Q: The target is an NAD(P)-dependent dehydrogenase of the short-chain alcohol dehydrogenase family, from Actinomycetes.

Target sequence: MTTADGAVTAVEALPEVDILVNNLGIFGAQPAMEITDDDWRRYFEVNVLAAIRLTRAYLPGMRERGWGRIQYIASDSAVVIPTEMIHYGVSKTALLAVSRGFAKEAAGSGVTVNSVIAGPTHTGGVEQFVRSLVGDDLPWDVAQREFMLRHRPQSLLRRLIEPAEIANLVVYLASPLASATTGAAVRVDGGYVDAILP

Starting binder: GLKIKEFKENEEDLEELRETLEEIFEEEDLDVDSVDLLMPIIKKLGEFYVDDEPVVLIAAGPLEAKIGNRVTLPYYDEDDN

Modelled complex:
């Protein structure tokens, strides 16, 4: 599977884009010593190069028009490398560098370029997982707090992040109001990364 | 071929998009849970940018299967092969 044809198709359908949100990715658990060269190449192709291709396609026009917003949705796994999927972690770390690099290319143009570091999030699958660990009779607010204290103790929020809370940052970064935020890896991880900086 | 489908903020179009994304992600053996993140991004950007300006592309899933959205994600129309 290659992302090169997808980028050409996107440009043919949308020749001009003002706001590009890259939320591309695959993930999956695999023991580090069993990750093949082809697995590494696939994760780079899908999680990193696809976003690079779209950025290369659209950044020149944004610069010419003097305004644009580019984001890469990364993960706390870009900073805290998961032992069960290091190739995923590496690919998400690479997006932080891609973001900084293209922010430099956009310097002075009115285009901002940032990455978003999301943390543990309340999805349907995560809810099922939480209930399987802490019991299915608890109110959800109690169940997720117990889960976070036991299994995500680094989190400062002490609860899962709602998807809309991640979306709030994405929308802000896409807006004209975020004119001074560029070249940044911005956390919305509930404090899960146990450090001051990404 | 691929199409760019424009979704407005009405609940019916968003529900159709969610179902389409879940089917695509399941078919591609991707994590269907990631659709839970995509939907509020699409909805909130749609509420914020109700007109056709600025032009927004959200790139999700493998690029060969889907090409971004203007507030929405693309999907295949079998008739366009």
């Amino acid at each position: 599977m290659t992302t090169a044809d997808g980028a050409v198709t996107a440009v043919e359908a949308l020749p001009e884009v003002d706001i590009l949100v890259n939320n591309l990715g695959i993930f999956g658990a695999q023991p580090a010593m069993e990750i093949t060269d082809d697995d590494w190449r696939r994760y780079f192709e899908v999680n990193v190069l696809a976003a690079i291709r779209l950025t290369r396609a659209y950044l020149p026009g944004m610069r010419e028009r003097g305004w644009g917003r580019i984001q890469y949705i990364a993960s706390d796994s870009a900073v805290v490398i998961p032992t069960e999927m290091i190739h995923y972690g590496v690919s998400k770390t690479a997006l932080l560098a891609v973001s900084r690099g293209f922010a430099k290319e956009a310097a002075g143009s009115g285009v901002t370029v940032n990455s978003v570091i999301a943390g543990p999030t309340h999805t349907g699958g995560v809810e099922q997982f939480v209930r399987s660990l802490v019991g299915d009779d608890l109110p959800w607010d109690v169940a997720q707090r117990e889960f976070m204290l036991r299994h995500r103790p680094q989190s400062l929020l002490r609860r899962l992040i709602e998807p809309a809370e991640i979306a709030n940052l994405v929308v802000y970064l896409a807006s004209p109001l975020a004119s001074a935020t560029t070249g940044a890896a911005v956390r919305v991880d509930g404090g899960y990364v146990d450090a001051i900086l990404p | 071929g691929l199409k760019i489908k424009e979704f407005k903020e009405n609940e019916e179009d968003l529900e159709e998009l969610r179902e389409t994304l879940e089917e695509i992600f399941e078919e591609e053996d991707l994590d269907v849970d990631s659709v839970d993140l995509l939907m509020p991004i699409i909805k909130k950007l749609g509420e914020f940018y109700v007109d056709d300006e600025p032009v927004v592309l959200i790139a999700a899933g493998p690029l060969e299967a889907k090409i971004g959205n203007r507030v929405t994600l693309p999907y295949y129309d079998e008739d366009d092969n």

A: All structures and mutation effects here come from computer predictions, not measurements.

Q: The first variant pairs p.Ile4Asp, in the binder's first strand, with p.Glu64Gln, in its third. Ile4 rests against target Ala13, while Glu64 has no steady partner. What happens?

A: The ranking is essentially unchanged, so the starting design remains the running best. Asp4 loses the contact, and Gln64 only grazes target Gly6, Ala10 and Leu54. The Ile4 contact seems to contribute little.

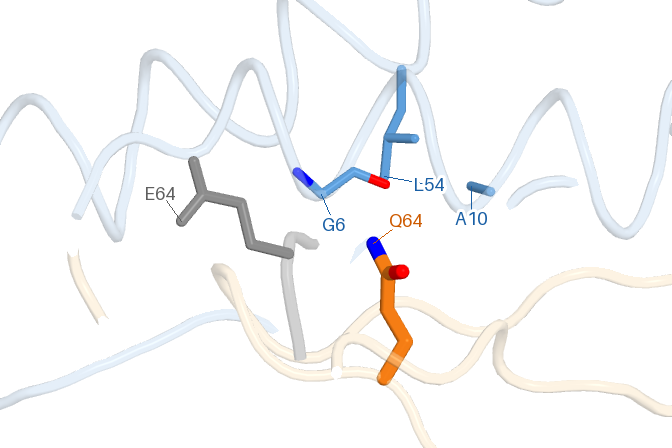
The p.Glu64Gln site near target Gly6, Ala10 and Leu54, with the old binder overlaid on the new pose: old side chain gray, new orange, target blue. Here and below, any dashes link polar atoms that lie close in one sampled model; a bond that most other predictions lack is treated as absent in the text.

Q: What about p.Asp36Glu with p.Leu37Glu, in the binder's second helix? Asp36 touches target Thr123 and hydrogen-bonds to the Gly124 backbone; Leu37 touches target Ile166.

A: This variant is predicted to bind worse and is dropped. Its placement is too uncertain to read contacts from. A charge beside hydrophobic Ile166 could be costly, though neither mutation is tested alone.

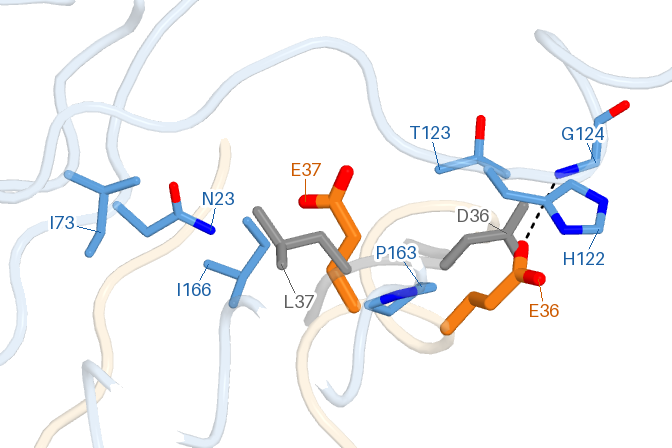
The p.Asp36Glu and p.Leu37Glu sites, with target Thr123, Gly124, Pro163 and Ile166.

Q: In that helix, p.Asp36Glu now comes with p.Asp33Asn and p.Leu45Arg. Asp33 hydrogen-bonds to target Thr123 and the Gly125 backbone, and Leu45 lies against target Val171.

A: The modelled interaction gets much weaker, again without a reliable pose, and all three are discarded. Asn may be a poorer partner for the target's loop than charged Asp, and Arg may suit the hydrophobic patch badly.

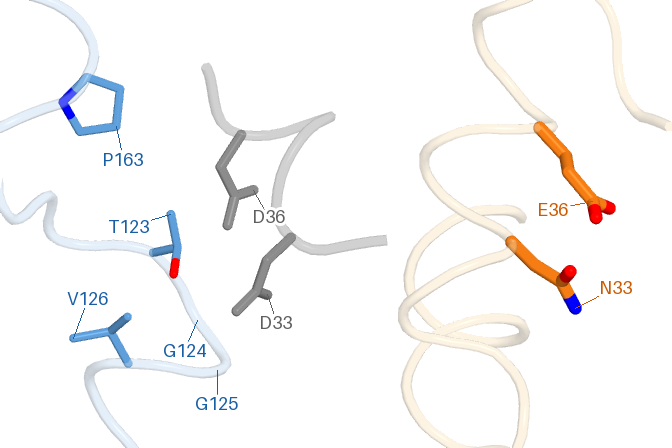
The p.Asp33Asn and p.Asp36Glu sites overlaid on the earlier pose, beside target Thr123 through Val126.

Q: How do p.Val56Glu and p.Leu57Met fare in the binder's second strand? Val56 touches target Ile19. Leu57 sits among target Leu14, Val17, Leu20 and Tyr58, pairing its backbone with Ile19 and Val21.

A: They rank lower and are left behind. The binder's position is uncertain, but putting a carboxylate against hydrophobic Ile19 is a plausible cause.

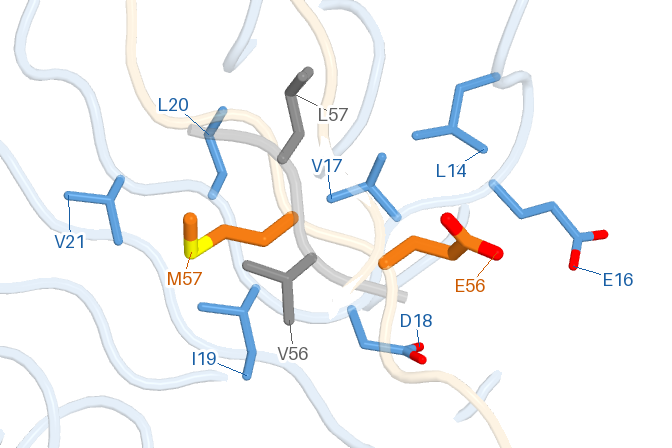
The p.Val56Glu and p.Leu57Met sites along target Leu14 and Val17 through Val21.

Q: Earlier in that strand come p.Pro54Met and p.Val55Leu. Pro54 touches target Asp18 and Ile19; Val55 touches target Val17 and makes backbone hydrogen bonds with Asp18 and Ile19.

A: The predicted binding holds level, and the starting design stays. Met54 reaches target Trp67, while Leu55 meets target Leu14 and Glu16. The backbone bonds survive, which may explain the tolerance.

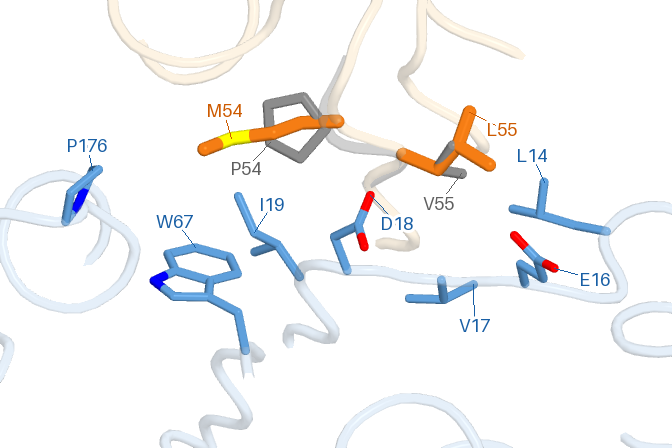
The p.Pro54Met and p.Val55Leu sites, with target Leu14, Glu16 through Ile19, and Trp67.

Q: And p.Pro54Lys with p.Ala59Ser? Ala59, just past the strand, touches target Leu24 and pairs its backbone with target Val21 and Asn23.

A: The pair is predicted to bind better and becomes the running best. Lys54 lies against target Asp18 and Trp67, while Ser59 keeps the backbone bonds but leaves Leu24. Binder Leu37 trades target Ile166 for Thr121, Thr123 and Pro163. Lysine may suit this acidic stretch of the target, although the credit cannot be divided.

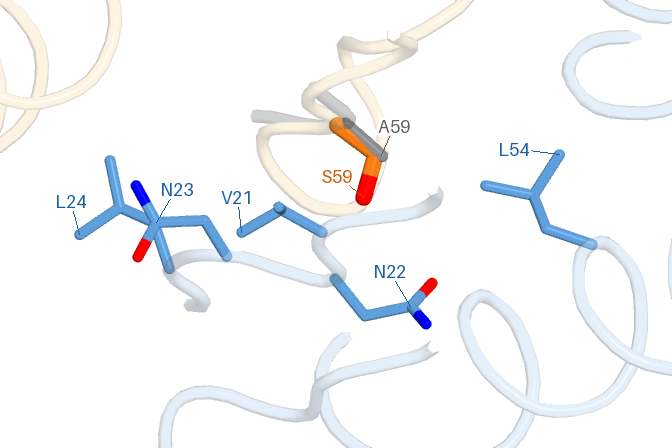
The p.Ala59Ser site beside target Val21 through Leu24.

Q: Next are p.Val50Lys, at a binder loop position with no steady target contact, and p.Ile58Val, where the strand's Ile58 touches target Val21.

A: The variant ranks higher, so both carry forward. Val58 still touches Val21, Lys50 finds no lasting partner, and binder Leu37 regains target Ile166. The contacts offer no clear explanation for the gain.

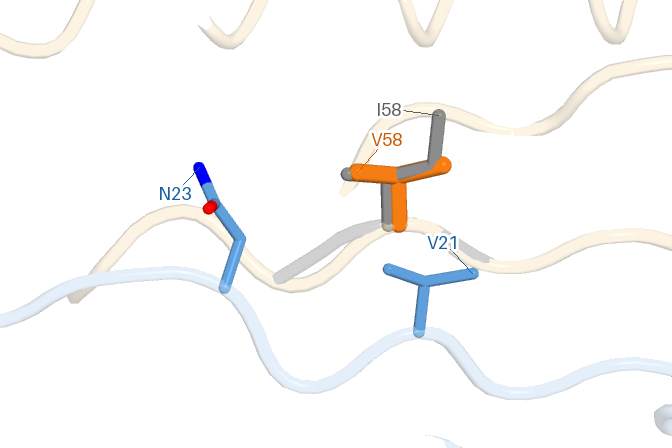
The p.Ile58Val site with target Val21 and Asn23.

Q: What follows from p.Leu45Gln, p.Glu53Asn and p.Glu64Asn? In the running best, Leu45 touches target Val171, the loop's Glu53 brushes target Asp18, and Glu64 meets target Ala10.

A: The combination is computed to be unfavorable and is set aside. All three keep their partners, so the cost may be chemical: polar Gln is a poorer match than Leu for valine's hydrocarbon surface.

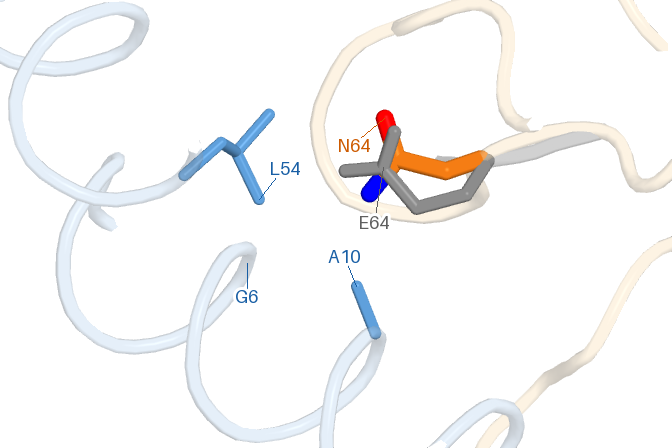
The p.Glu64Asn site near target Gly6, Ala10 and Leu54.

Q: Consider p.Glu53His with p.Val56Leu. Glu53 lightly contacts target Asp18, and Val56 rests on target Ile19.

A: The modelled interaction gets weaker, leaving the running best unchanged. Both local contacts persist, but binder Asp33 loses a hydrogen bond to the target's Gly124 backbone. Whether that distant change matters is unclear.

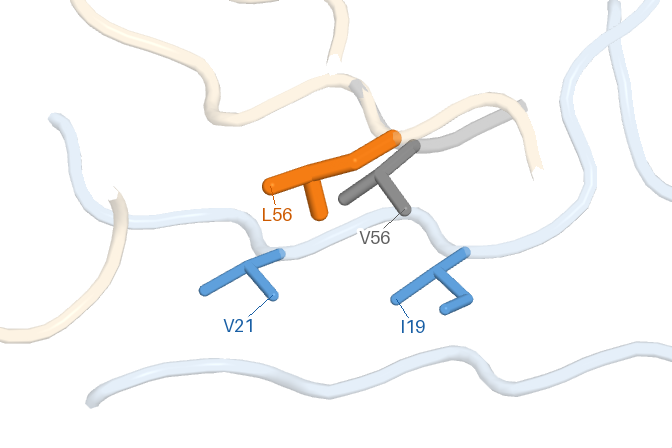
The p.Val56Leu site beside target Ile19 and Val21.

Q: Now p.Val56Leu joins p.Leu45Phe and p.Glu64Met. The old residues touch target Ile19, Val171 and Ala10, respectively.

A: This trio ranks higher and becomes the running best. Phe45 reaches target Ile19, Leu56 stays on it, and Met64 has no steady contact. Binder Tyr49 gains target Ser175 and Pro176. The aromatic ring may better fill the hydrophobic space between the target's strand and helix, though it is not isolated. Asp33 loses its Gly124 bond here too, so that loss need not be decisive.

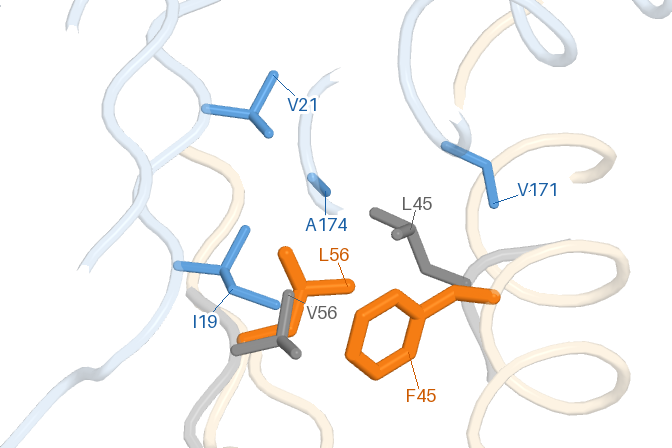
The p.Leu45Phe and p.Val56Leu sites among target Ile19, Val21, Val171 and Ala174.

Q: What of p.Pro40Ala and p.Val58Ala? Pro40, in the binder's second helix, sits by target Pro163 and Ala164, and Val58 touches target Val21.

A: They are predicted to bind better, and both are kept. Ala40 touches Pro163, and binder Asp33 recovers its Gly124 bond. Ala58 now makes the backbone bonds to target Val21 and Asn23 that Ser59 made earlier, suggesting that the binder's strand has slid by one residue. A small side chain may permit that alignment, while removing proline may steady the helix.

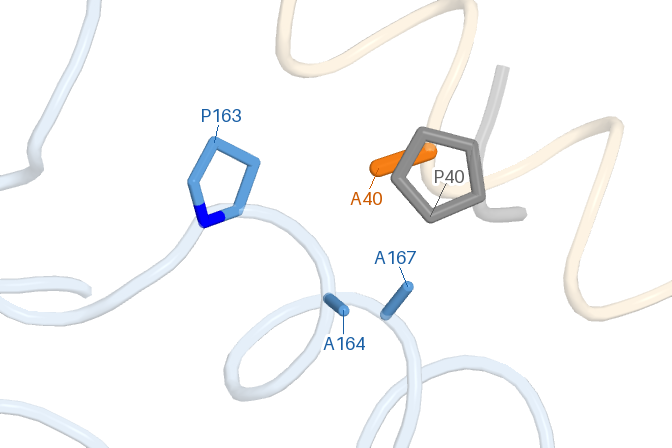
The p.Pro40Ala site with target Pro163, Ala164 and Ala167.

Q: Then comes p.Ala58Val with p.Asn69Ser. Ala58 pairs with the target's Val21 and Asn23 backbone; Asn69, in a binder loop, has no steady partner.

A: The variant ranks far lower and is dropped. The pose shifts: Val58 returns to side-chain contact with Val21, and binder Tyr49 loses target Ile19 and Ala174. Ser69 stays out of contact. Branched valine probably disfavors the new strand alignment.

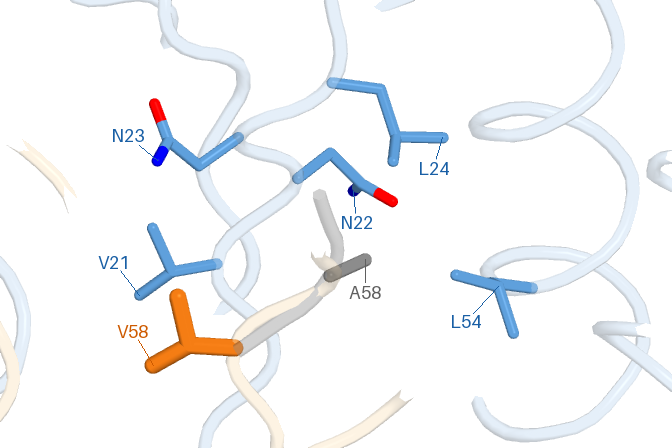
The p.Ala58Val site beside target Val21 through Leu24, and Leu54.

Q: Suppose p.Ala58Val comes instead with p.Ala60Pro. Ala60, in the loop after the binder's strand, skims target Asn23 through Ile26, and Val46.

A: This pair is computed to be unfavorable, so Ala58 and Ala60 stay. Pro60 meets target Leu24, Val58 again lacks the backbone pairing, and binder Phe45 loses target Val21 and Val170. Two losses sharing valine point toward position 58, although each includes another mutation.

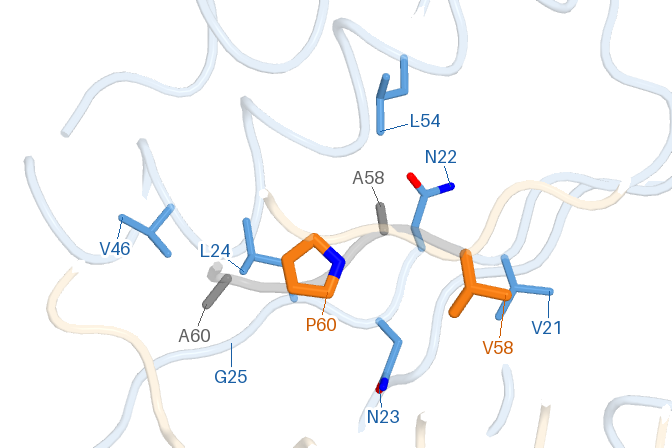
The p.Ala58Val and p.Ala60Pro sites near target Val21 through Gly25, Val46 and Leu54.

Q: How about p.Asp36Glu with p.Leu57Val? Asp36 touches target Thr123 and bonds to the Gly124 backbone; Leu57 now touches target Val21.

A: The ranking is about even, and the running best stands. Both replacements preserve those contacts. Glu36 appears tolerable here, hinting that its companions drove the earlier losses, albeit in a different background.

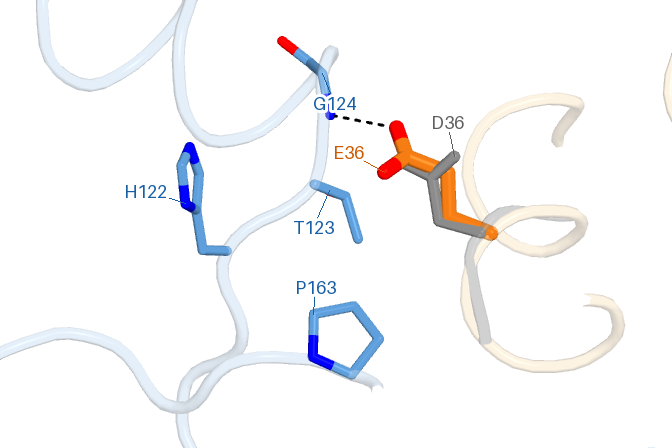
The p.Asp36Glu site with target His122 through Gly124, and Pro163.

Q: What happens with p.Tyr49Ser and p.Ala58Pro? Tyr49, in a binder loop, touches target Ile19 and hydrogen-bonds to the backbone of Val171, Ala174 and Ser175. Ala58 pairs with target Val21 and Asn23.

A: The variant is predicted to bind much worse and is discarded. Ser49 has no lasting contact, probably being too short. Pro58 touches target Leu20, Val21, Asn22 and Leu54 but, lacking an amide hydrogen, keeps only the Asn23 backbone bond. Binder Lys54 also loses a salt bridge to target Glu16. Either mutation could be costly.

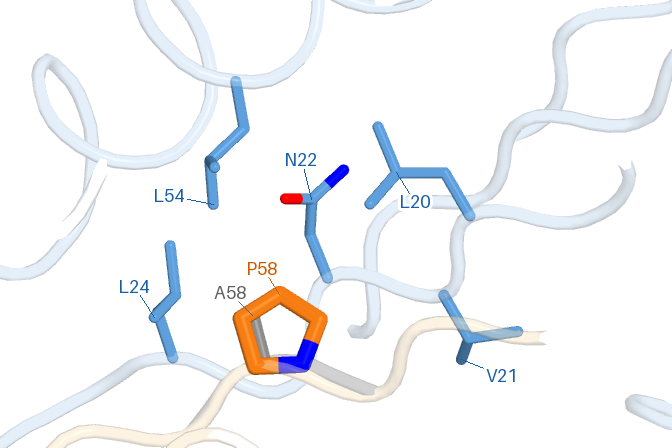
The p.Ala58Pro site among target Leu20 through Asn22, Leu24 and Leu54.

Q: And p.Asp33Thr with p.Val55Phe? Asp33 hydrogen-bonds to target Thr123 and the Gly124 and Gly125 backbone, while Val55 touches target Ile19.

A: The modelled interaction gets far weaker, and neither is kept. Thr33 merely touches Gly125, and Phe55 contacts target Ile19 and Val21. Losing the carboxylate's hydrogen bonds is a likely cause, consistent with the earlier Asn33 variant, though bulky Phe55 may contribute.

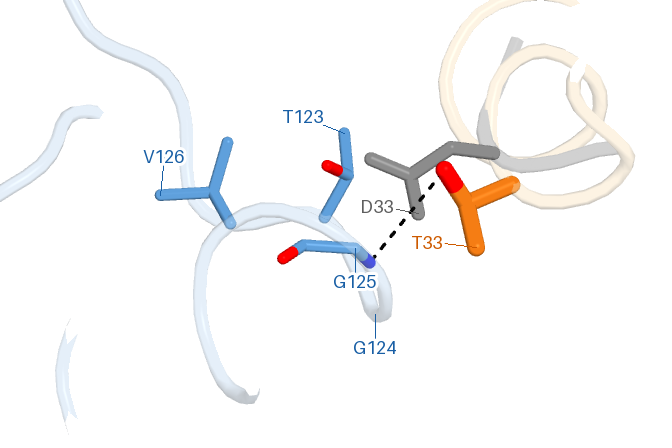
The p.Asp33Thr site beside target Thr123 through Val126.

Q: Which design comes out best overall?

A: The running best that gained Ala40 and Ala58 ranks far above the start, with a confidently predicted interface. Its mutations from the start are p.Pro40Ala, p.Leu45Phe, p.Val50Lys, p.Pro54Lys, p.Val56Leu, p.Ile58Ala, p.Ala59Ser and p.Glu64Met.

Final binder: GLKIKEFKENEEDLEELRETLEEIFEEEDLDVDSVDLLMAIIKKFGEFYKDDEKVLLASAGPLMAKIGNRVTLPYYDEDDN

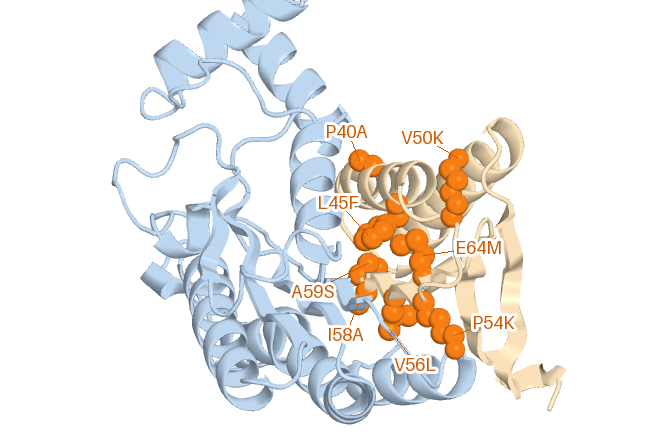
The whole final complex, with the target pale blue, the binder pale orange and side chains that differ from the start as orange spheres.

Q: What does this target want from a binder?

A: The predictions favor a binder strand paired with the target's backbone from Asp18 to Asn23. That strand has Lys54 beside target Glu16, hydrophobic Leu56 against target Val17, Leu20 and Tyr58, and a small alanine at binder position 58.

They also favor a helix offering hydrophobic Leu37, Ile41, Phe45 and Phe48 to the target's surface from Pro163 to Ala174, with binder Lys44 hydrogen-bonding to target Asn168. At one end, binder Asp33 and an acidic residue at 36 hold the target's Thr123 to Gly125 stretch. At the other, binder Tyr49 supplies both a ring and hydrogen bonds.

The predictions argue against polar or charged residues at binder positions 37, 45 and 56, valine or proline at 58 in the final alignment, and replacing Asp33 or Tyr49. Since every variant combines mutations, these individual preferences remain inferences.